The target is a stress-response A/B barrel domain-containing protein from Geodermatophilaceae. Its site is a mostly helical surface that runs through a loop into a strand.

Target sequence: MLRHVVLFTWTEDTDPATRAATIAALRRLPEEVGGMTSFAIGPDLGLREGNAHTALVADFPDEEAYRGYATDERHLAVIAEHVTPHLAARSAVQYEVPTP

The starting binder, an antibody Fv: VH: QVQLVESGGGVVRPGRSLRLSCAASGFKFMIYSMNWVRQAPGKGLEWVAYILIFGEFMYYRDSVKGRFTISRDDSKNTLYLQMNSLRTEDTAVYYCARTNLPINSKGRFGFVMDVWGLGTTVTVSS VL: DIVMTQSPLSLSVTPGEPASISCRSSQSILKDGKSNKLDWYLQKPGHSPQLLIYLGSTRASGVPDRFSGSGSGTEYTLKISRVEAEDVGVYYCMQPLQFPYTFGQGTKLEIK

Co-folded model of the target and the binder:
Amino acid sequence: MLRHVVLFTWTEDTDPATRAATIAALRRLPEEVGGMTSFAIGPDLGLREGNAHTALVADFPDEEAYRGYATDERHLAVIAEHVTPHLAARSAVQYEVPTP
Amino acid sequence: QVQLVESGGGVVRPGRSLRLSCAASGFKFMIYSMNWVRQAPGKGLEWVAYILIFGEFMYYRDSVKGRFTISRDDSKNTLYLQMNSLRTEDTAVYYCARTNLPINSKGRFGFVMDVWGLGTTVTVSS
Amino acid sequence: DIVMTQSPLSLSVTPGEPASISCRSSQSILKDGKSNKLDWYLQKPGHSPQLLIYLGSTRASGVPDRFSGSGSGTEYTLKISRVEAEDVGVYYCMQPLQFPYTFGQGTKLEIK
Repeated sequence: MLRHVVLFTWTEDTDPATRAATIAALRRLPEEVGGMTSFAIGPDLGLREGNAHTALVADFPDEEAYRGYATDERHLAVIAEHVTPHLAARSAVQYEVPTP
Repeated sequence: QVQLVESGGGVVRPGRSLRLSCAASGFKFMIYSMNWVRQAPGKGLEWVAYILIFGEFMYYRDSVKGRFTISRDDSKNTLYLQMNSLRTEDTAVYYCARTNLPINSKGRFGFVMDVWGLGTTVTVSS
Repeated sequence: DIVMTQSPLSLSVTPGEPASISCRSSQSILKDGKSNKLDWYLQKPGHSPQLLIYLGSTRASGVPDRFSGSGSGTEYTLKISRVEAEDVGVYYCMQPLQFPYTFGQGTKLEIK
């Protein structure tokens, strides 16, 4: 299985309500787009200074499923509307995990 | 206002390399996927390459795979096409084009090339 | 690859008369039974291409309403209700359903 992890850091002028709206919009992606076997997104707990603000973890059965998600117009529209206007930094990784 | 400007075209011999640039202005470049499209003299439009937002995936037409590399530098609002091992059939005007996602009245997304550059000419001849 | 075939390849029209251009895909480009992934572009002489129609029938911003698109599945039509001198150029259909993106051969529209 392929695990896709994204860490988001929002701009300083992005208020908590806007951050919550962004998380809610991304949380709809499993139902609207599909292709993943699991999906989780949540805010950082603030346990250490310098952490990213929000983490997304999605698992896909293979690379083809991940590419289908990544290029889906509904996913790209959520990114353009809710993510990129407020984005200060983004880091991402995809790595292989054992199939349960 | 919203503008794409290509540069780096020229006349070269077969087997040589060129690097095309596409400078974007008037919009937030990082949120758009980008394309290269070419047009040989007296011929139709031919899609060449696509790069996803954040540079996560690149797609190429078969005839350029392994020879051409699309890339982007979001900090410079610039799209690139590295063209290696050029052939005479690569002779064309090269356009960069922005992908946009307009919504129609039924709530369906288009996936369109809504902004095009002016083109830069590449000539590969002996 | 999805092959896009335009007909006719050349069209000569008297100003004020209608024009019709056909585009056929080698396989259906209707996504999810709902979205016709078919775009139309115009390239005027000496200019870069410009978007006219997307999703088979939706006009892009600023495109006059004399341009209309129709069709579904594998067969699509662009119509110009009353051709004007500024409509001269080459018209391309294009499918953005899957990579590689593919254009039709182009239809050259000229004024008689």

None of these binders has been made or tested, so all structures and outcomes are computed rather than measured. The prefixes H: and L: mark the antibody's heavy and light chains, and unprefixed residues belong to the target. Numbering is sequential along each chain.

At the start, CDR-H1 sits by Thr84, CDR-H2 reaches from Tyr66 to Arg90, and CDR-H3 covers the helix around Leu76. CDR-L1 forms salt bridges with Glu73.

## Design 1: H:Leu101 to His

Should we expect H:Leu101 to His to weaken binding?

Prediction: Yes, weaker binding is expected. In CDR-H3, the leucine rests against Leu76 and Ala77, a nonpolar patch that may suit polar histidine less well. The variant cannot be placed reliably on the target, so its contacts are unknown. The starting design remains the current lead.

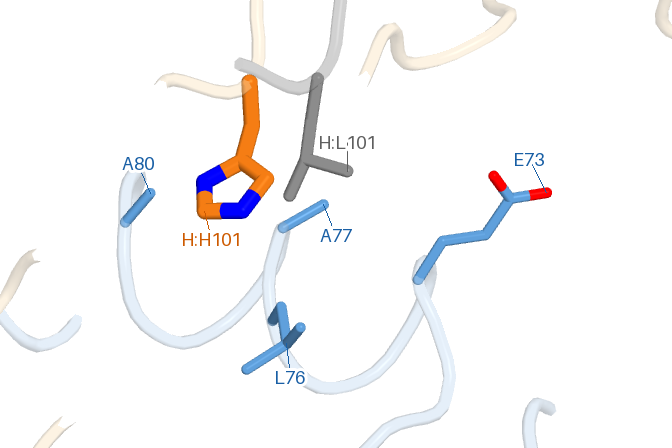
H:Leu101 to His near Glu73, Leu76, Ala77 and Ala80, with the old side chain gray, the new one orange and target residues blue. In every panel, a dashed line is a polar contact in that particular model; only those that persist from model to model count as bonds in the text.

## Design 2: H:Met30 to Trp

Is H:Met30 to Trp an upgrade or a downgrade?

Prediction: An upgrade, and it becomes the current lead. This CDR-H1 methionine only grazes Leu87, whereas tryptophan lies across Leu87, Ala88, Ala89 and Arg90. Its broad ring probably buries enough surface to outweigh the loss of H:Lys28's hydrogen bond to Thr84 and H:Ile53's contacts with Leu76 and Ile79.

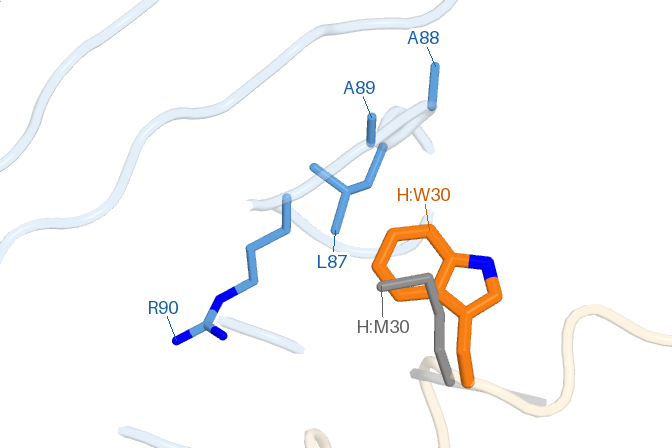
H:Met30 to Trp beside Leu87 through Arg90, with the old binder overlaid on the new pose.

## Design 3: H:Leu101 to Phe

What does H:Leu101 to Phe do to binding?

Prediction: It greatly impairs binding and is dropped. Leucine touches Leu76 and Ala80, while phenylalanine shifts to Glu73 and Leu76. CDR-H2 gains some packing, but H:Trp30 loses Ala88 and Ala89, and H:Lys28 loses a hydrogen bond to Leu87. The bulkier ring may nudge CDR-H1 away from the strand.

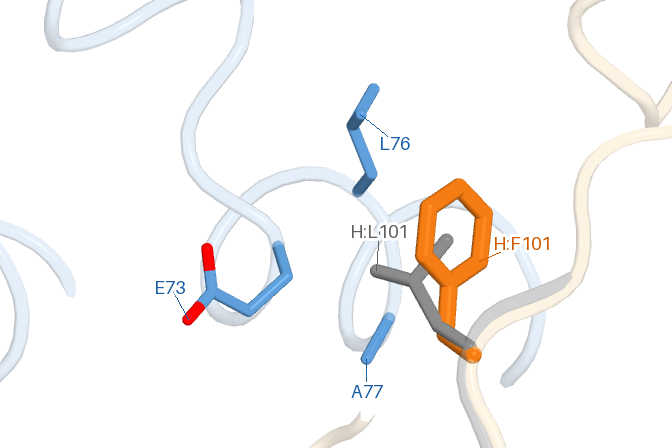
H:Leu101 to Phe near Glu73, Leu76 and Ala77, with the old binder overlaid on the new pose.

## Design 4: H:Lys28 to Arg

Does H:Lys28 to Arg improve binding?

Prediction: Yes, by a wide margin, and the current lead takes it on. In CDR-H1, lysine hydrogen-bonds to the backbone of Leu87. Arginine reaches the backbones of both Thr84 and Leu87, likely because its forked guanidinium group can donate hydrogen bonds in several directions. H:Tyr59 also gains a hydrogen bond to Arg67.

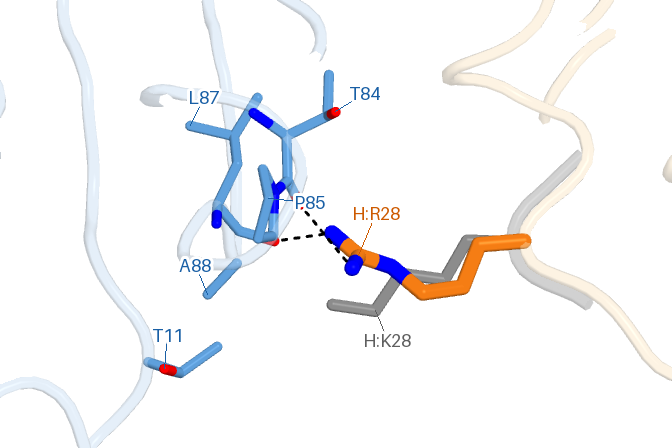
H:Lys28 to Arg near Thr84, Pro85, Leu87 and Ala88.

## Design 5: H:Phe111 to Tyr

Would the H:Phe111 to Tyr variant bind less well than the current lead?

Prediction: Yes, much less well, so phenylalanine stays. Either ring contacts Glu73 and Leu76 from CDR-H3, but nearby packing rearranges: H:Leu52 trades Leu76 for Thr71, H:Phe57 loses Thr71, and H:Tyr59 loses its bond to Arg67. The added hydroxyl may be costly to bury without a hydrogen-bonding partner.

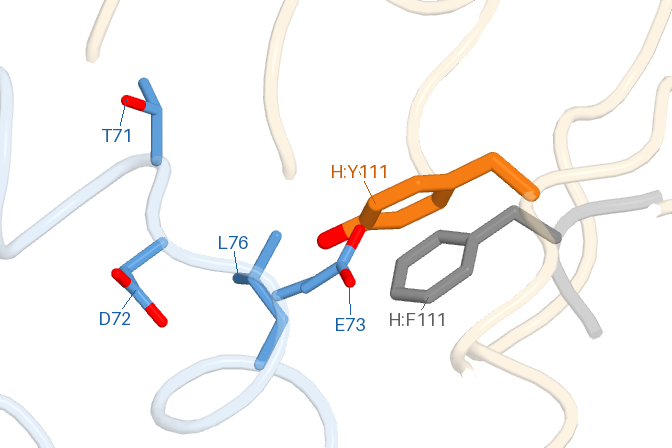
H:Phe111 to Tyr among Thr71, Asp72, Glu73 and Leu76.

## Design 6: H:Pro102 to Ala

For binding, is H:Pro102 to Ala a step up or down?

Prediction: A step up, and it joins the current lead. Neither residue keeps steady contact with the target. Next door, however, H:Leu101 exchanges Leu76 for Ala77 and Glu81, and H:Ile103 also reaches Glu81. Removing proline's rigid ring may let CDR-H3 settle along the helix, even as CDR-H2 gives up some contact.

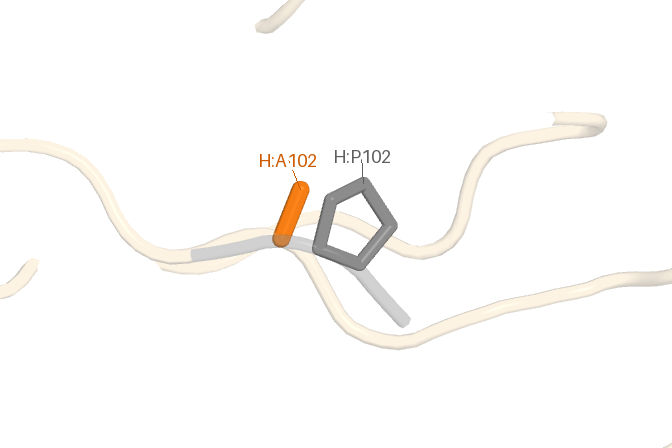
H:Pro102 to Ala, with no target residue close enough to draw.

## Design 7: L:Lys37 to Arg

How does L:Lys37 to Arg affect binding?

Prediction: It leaves binding about the same, and lysine is kept. Both side chains form a salt bridge from CDR-L1 to Glu73, which suggests that either positive group serves here.

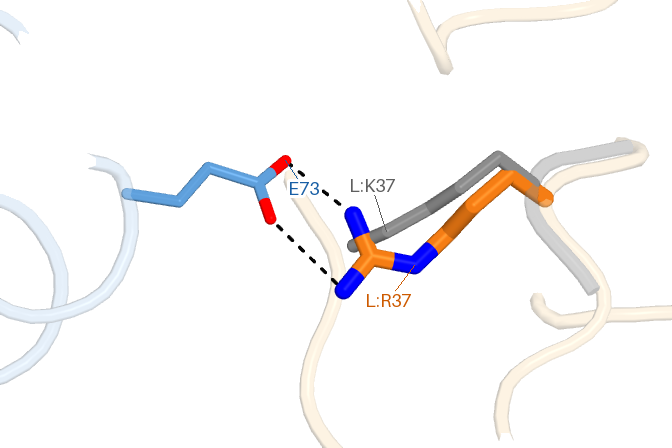
L:Lys37 to Arg beside Glu73.

## Design 8: H:Phe54 to Glu

Does H:Phe54 to Glu strengthen binding?

Prediction: No, it makes binding far worse and is set aside. The CDR-H2 phenylalanine lies against Leu87 and Arg90. Glutamate forms a salt bridge with Arg90 but loses Leu87, and H:Glu56 loses its own bridge to Arg90. The design seems to sacrifice hydrophobic packing merely to swap one charge pair for another.

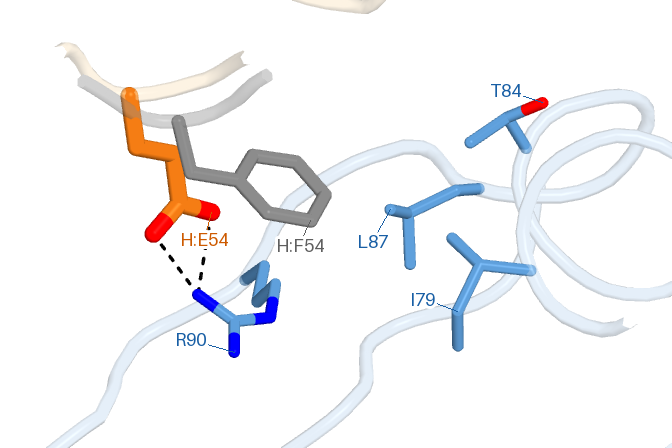
H:Phe54 to Glu near Ile79, Thr84, Leu87 and Arg90.

## Design 9: H:Trp30 to Met

Should we anticipate weaker binding from H:Trp30 to Met?

Prediction: Yes, far weaker, so tryptophan stays. Methionine holds on to Leu87 but misses Ala88 and Ala89, and CDR-H3 loses its packing against Glu81. This reversal of design 2 supports the idea that covering the strand matters.

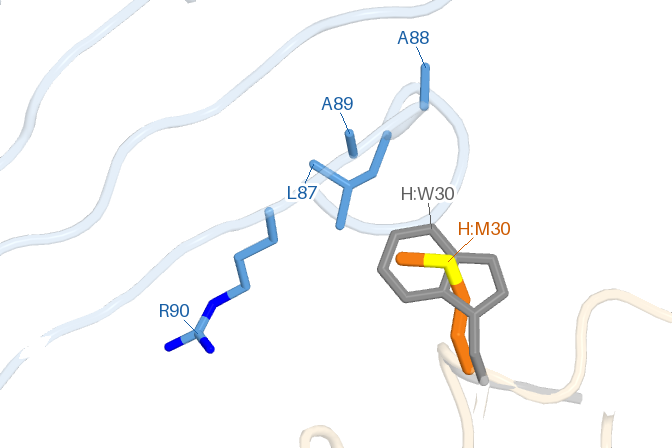
H:Trp30 to Met alongside Leu87, Ala88, Ala89 and Arg90.

## Design 10: H:Leu101 to Lys

Is the H:Leu101 to Lys variant an upgrade or a downgrade?

Prediction: A downgrade, leaving the current lead unchanged. Lysine keeps leucine's contacts with Ala77 and Ala80 and turns the Glu81 contact into a salt bridge, while H:Ile103 loses Glu81. The bridge probably fails to repay the cost of stripping water from a charged group.

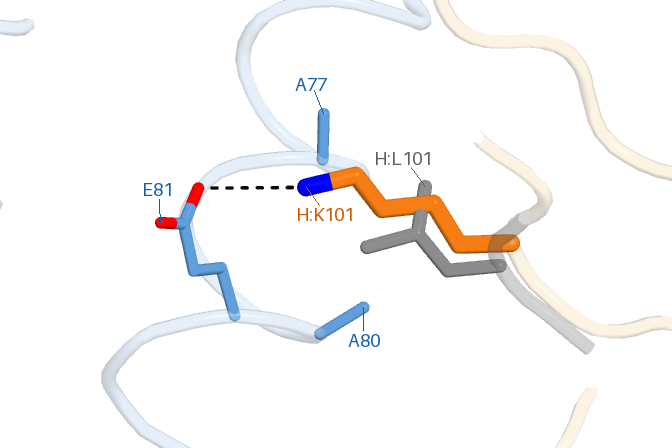
H:Leu101 to Lys near Ala77, Ala80 and Glu81.

## Design 11: H:Leu101 to Asp

What happens to binding with H:Leu101 to Asp?

Prediction: It suffers badly, and leucine is retained. Aspartate keeps Ala80 but loses Ala77 and Glu81, and H:Phe109 comes away from Glu73 and Arg74. A short, negative side chain likely covers this patch poorly and may be repelled by Glu81.

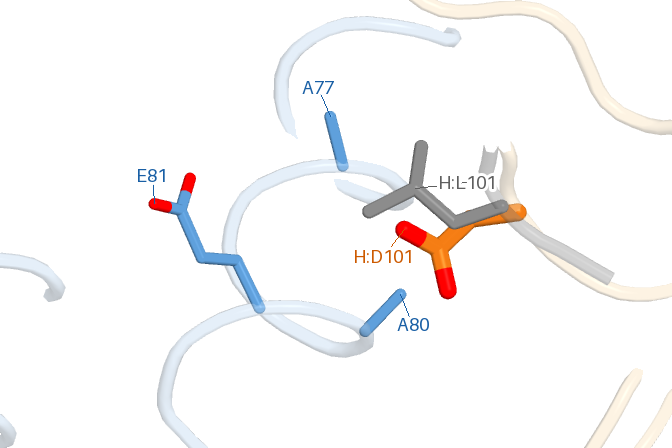
H:Leu101 to Asp near Ala77, Ala80 and Glu81.

## Design 12: H:Ile31 to Phe

Does H:Ile31 to Phe help binding?

Prediction: No, binding is much worse, and the substitution is dropped. The CDR-H1 isoleucine touches Thr84, and phenylalanine adds Leu87, while H:Leu101 and H:Ile103 lose Glu81. The larger ring may disturb the fit, though the contacts do not fully explain so large a drop.

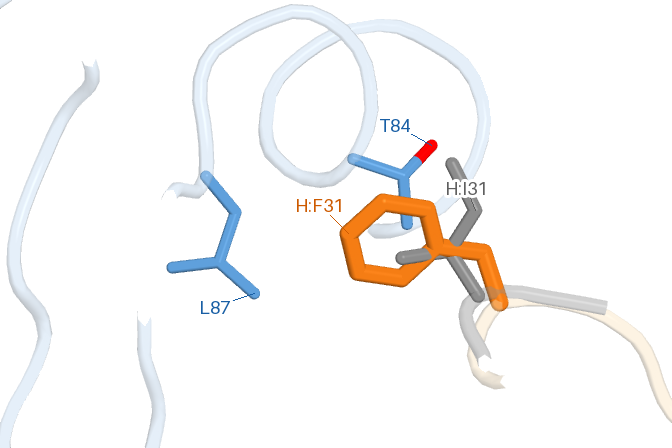
H:Ile31 to Phe beside Thr84 and Leu87.

## Design 13: H:Phe57 to Tyr

Would one expect H:Phe57 to Tyr to reduce binding?

Prediction: No, comparable binding is expected, and the current lead stands. This CDR-H2 ring keeps Arg67 and Thr71 and trades Ala70 for Tyr66, which also gains a hydrogen bond from H:Glu56. There appears to be room for a hydroxyl here, unlike at H:Phe111.

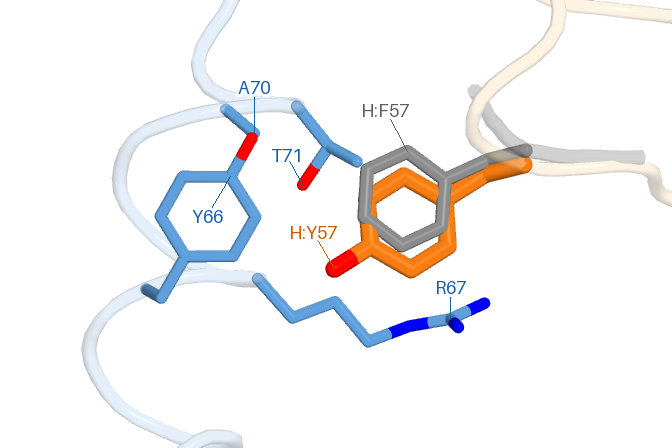
H:Phe57 to Tyr among Tyr66, Arg67, Ala70 and Thr71.

## Design 14: H:Trp30 to Val

Is H:Trp30 to Val a gain or a loss for binding?

Prediction: A large loss, so it is not carried forward. Where tryptophan spans Leu87 through Ala89, valine makes no lasting contact, presumably because it is too short. H:Arg28 also loses its hydrogen bond to the Thr84 backbone.

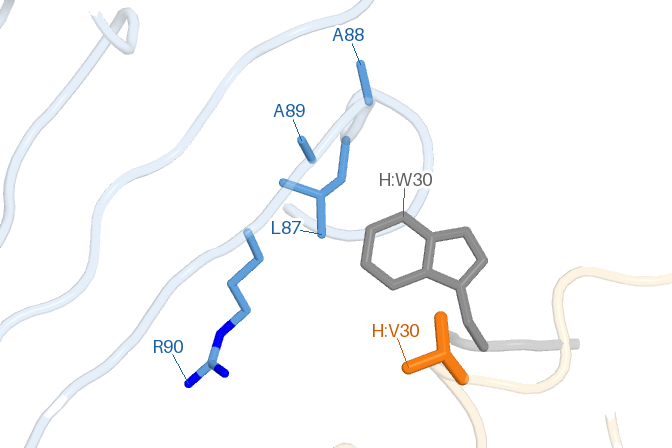
H:Trp30 to Val with Leu87, Ala88, Ala89 and Arg90.

## Design 15: H:Ile103 to Val

What effect does H:Ile103 to Val have on binding?

Prediction: Essentially none, and isoleucine stays. Shortening this CDR-H3 side chain removes its steady contact with Glu81, which suggests that this contact contributes little by itself.

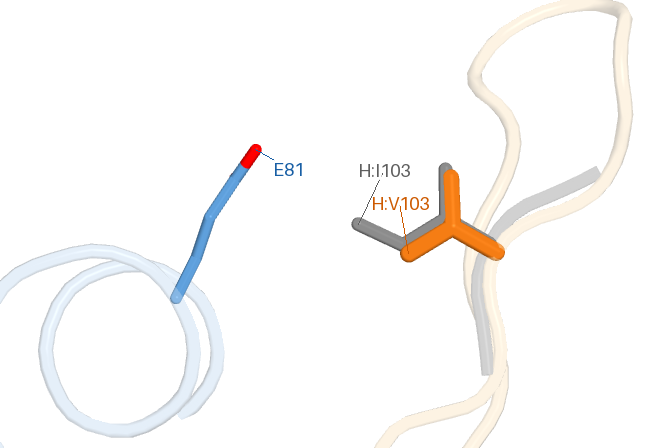
H:Ile103 to Val near Glu81.

## What this target wants

The best overall is design 6, which combines H:Met30 to Trp, H:Lys28 to Arg and H:Pro102 to Ala. It is predicted to bind far better than the start, and its interface is modelled with confidence.

Final sequence: VH: QVQLVESGGGVVRPGRSLRLSCAASGFRFWIYSMNWVRQAPGKGLEWVAYILIFGEFMYYRDSVKGRFTISRDDSKNTLYLQMNSLRTEDTAVYYCARTNLAINSKGRFGFVMDVWGLGTTVTVSS VL: DIVMTQSPLSLSVTPGEPASISCRSSQSILKDGKSNKLDWYLQKPGHSPQLLIYLGSTRASGVPDRFSGSGSGTEYTLKISRVEAEDVGVYYCMQPLQFPYTFGQGTKLEIK

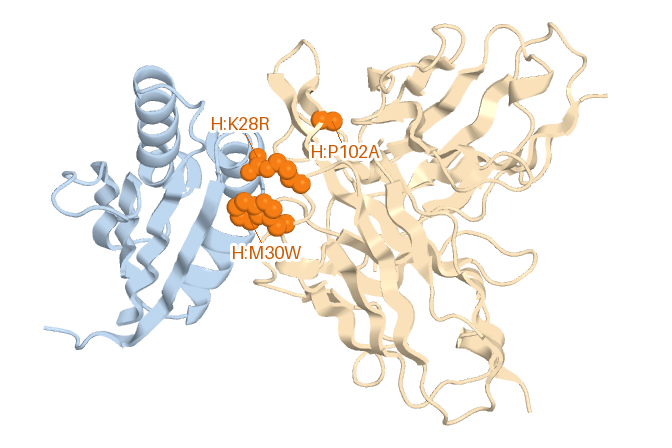
The whole final complex, with the target pale blue, the binder pale orange and side chains that differ from the start as orange spheres.

Around the loop and strand, the predictions favor a broad aromatic ring, H:Trp30, over Leu87 through Ala89, and a forked hydrogen-bond donor, H:Arg28, at the backbones of Thr84 and Leu87. They also favor compact H:Ile31 against Thr84 and hydrophobic H:Phe54 against Leu87 and Arg90, leaving the salt bridge to H:Glu56.

Along the helical surface, they favor a medium-sized aliphatic side chain at H:Leu101, alanine over proline beside it, and a ring without a hydroxyl at H:Phe111. Conservative substitutions look tolerable at L:Lys37, H:Phe57 and H:Ile103.

The predictions argue against shrinking H:Trp30, putting an aromatic ring in place of H:Ile31 or H:Leu101, and replacing H:Phe54 or H:Leu101 with a charged residue, even one that forms a salt bridge.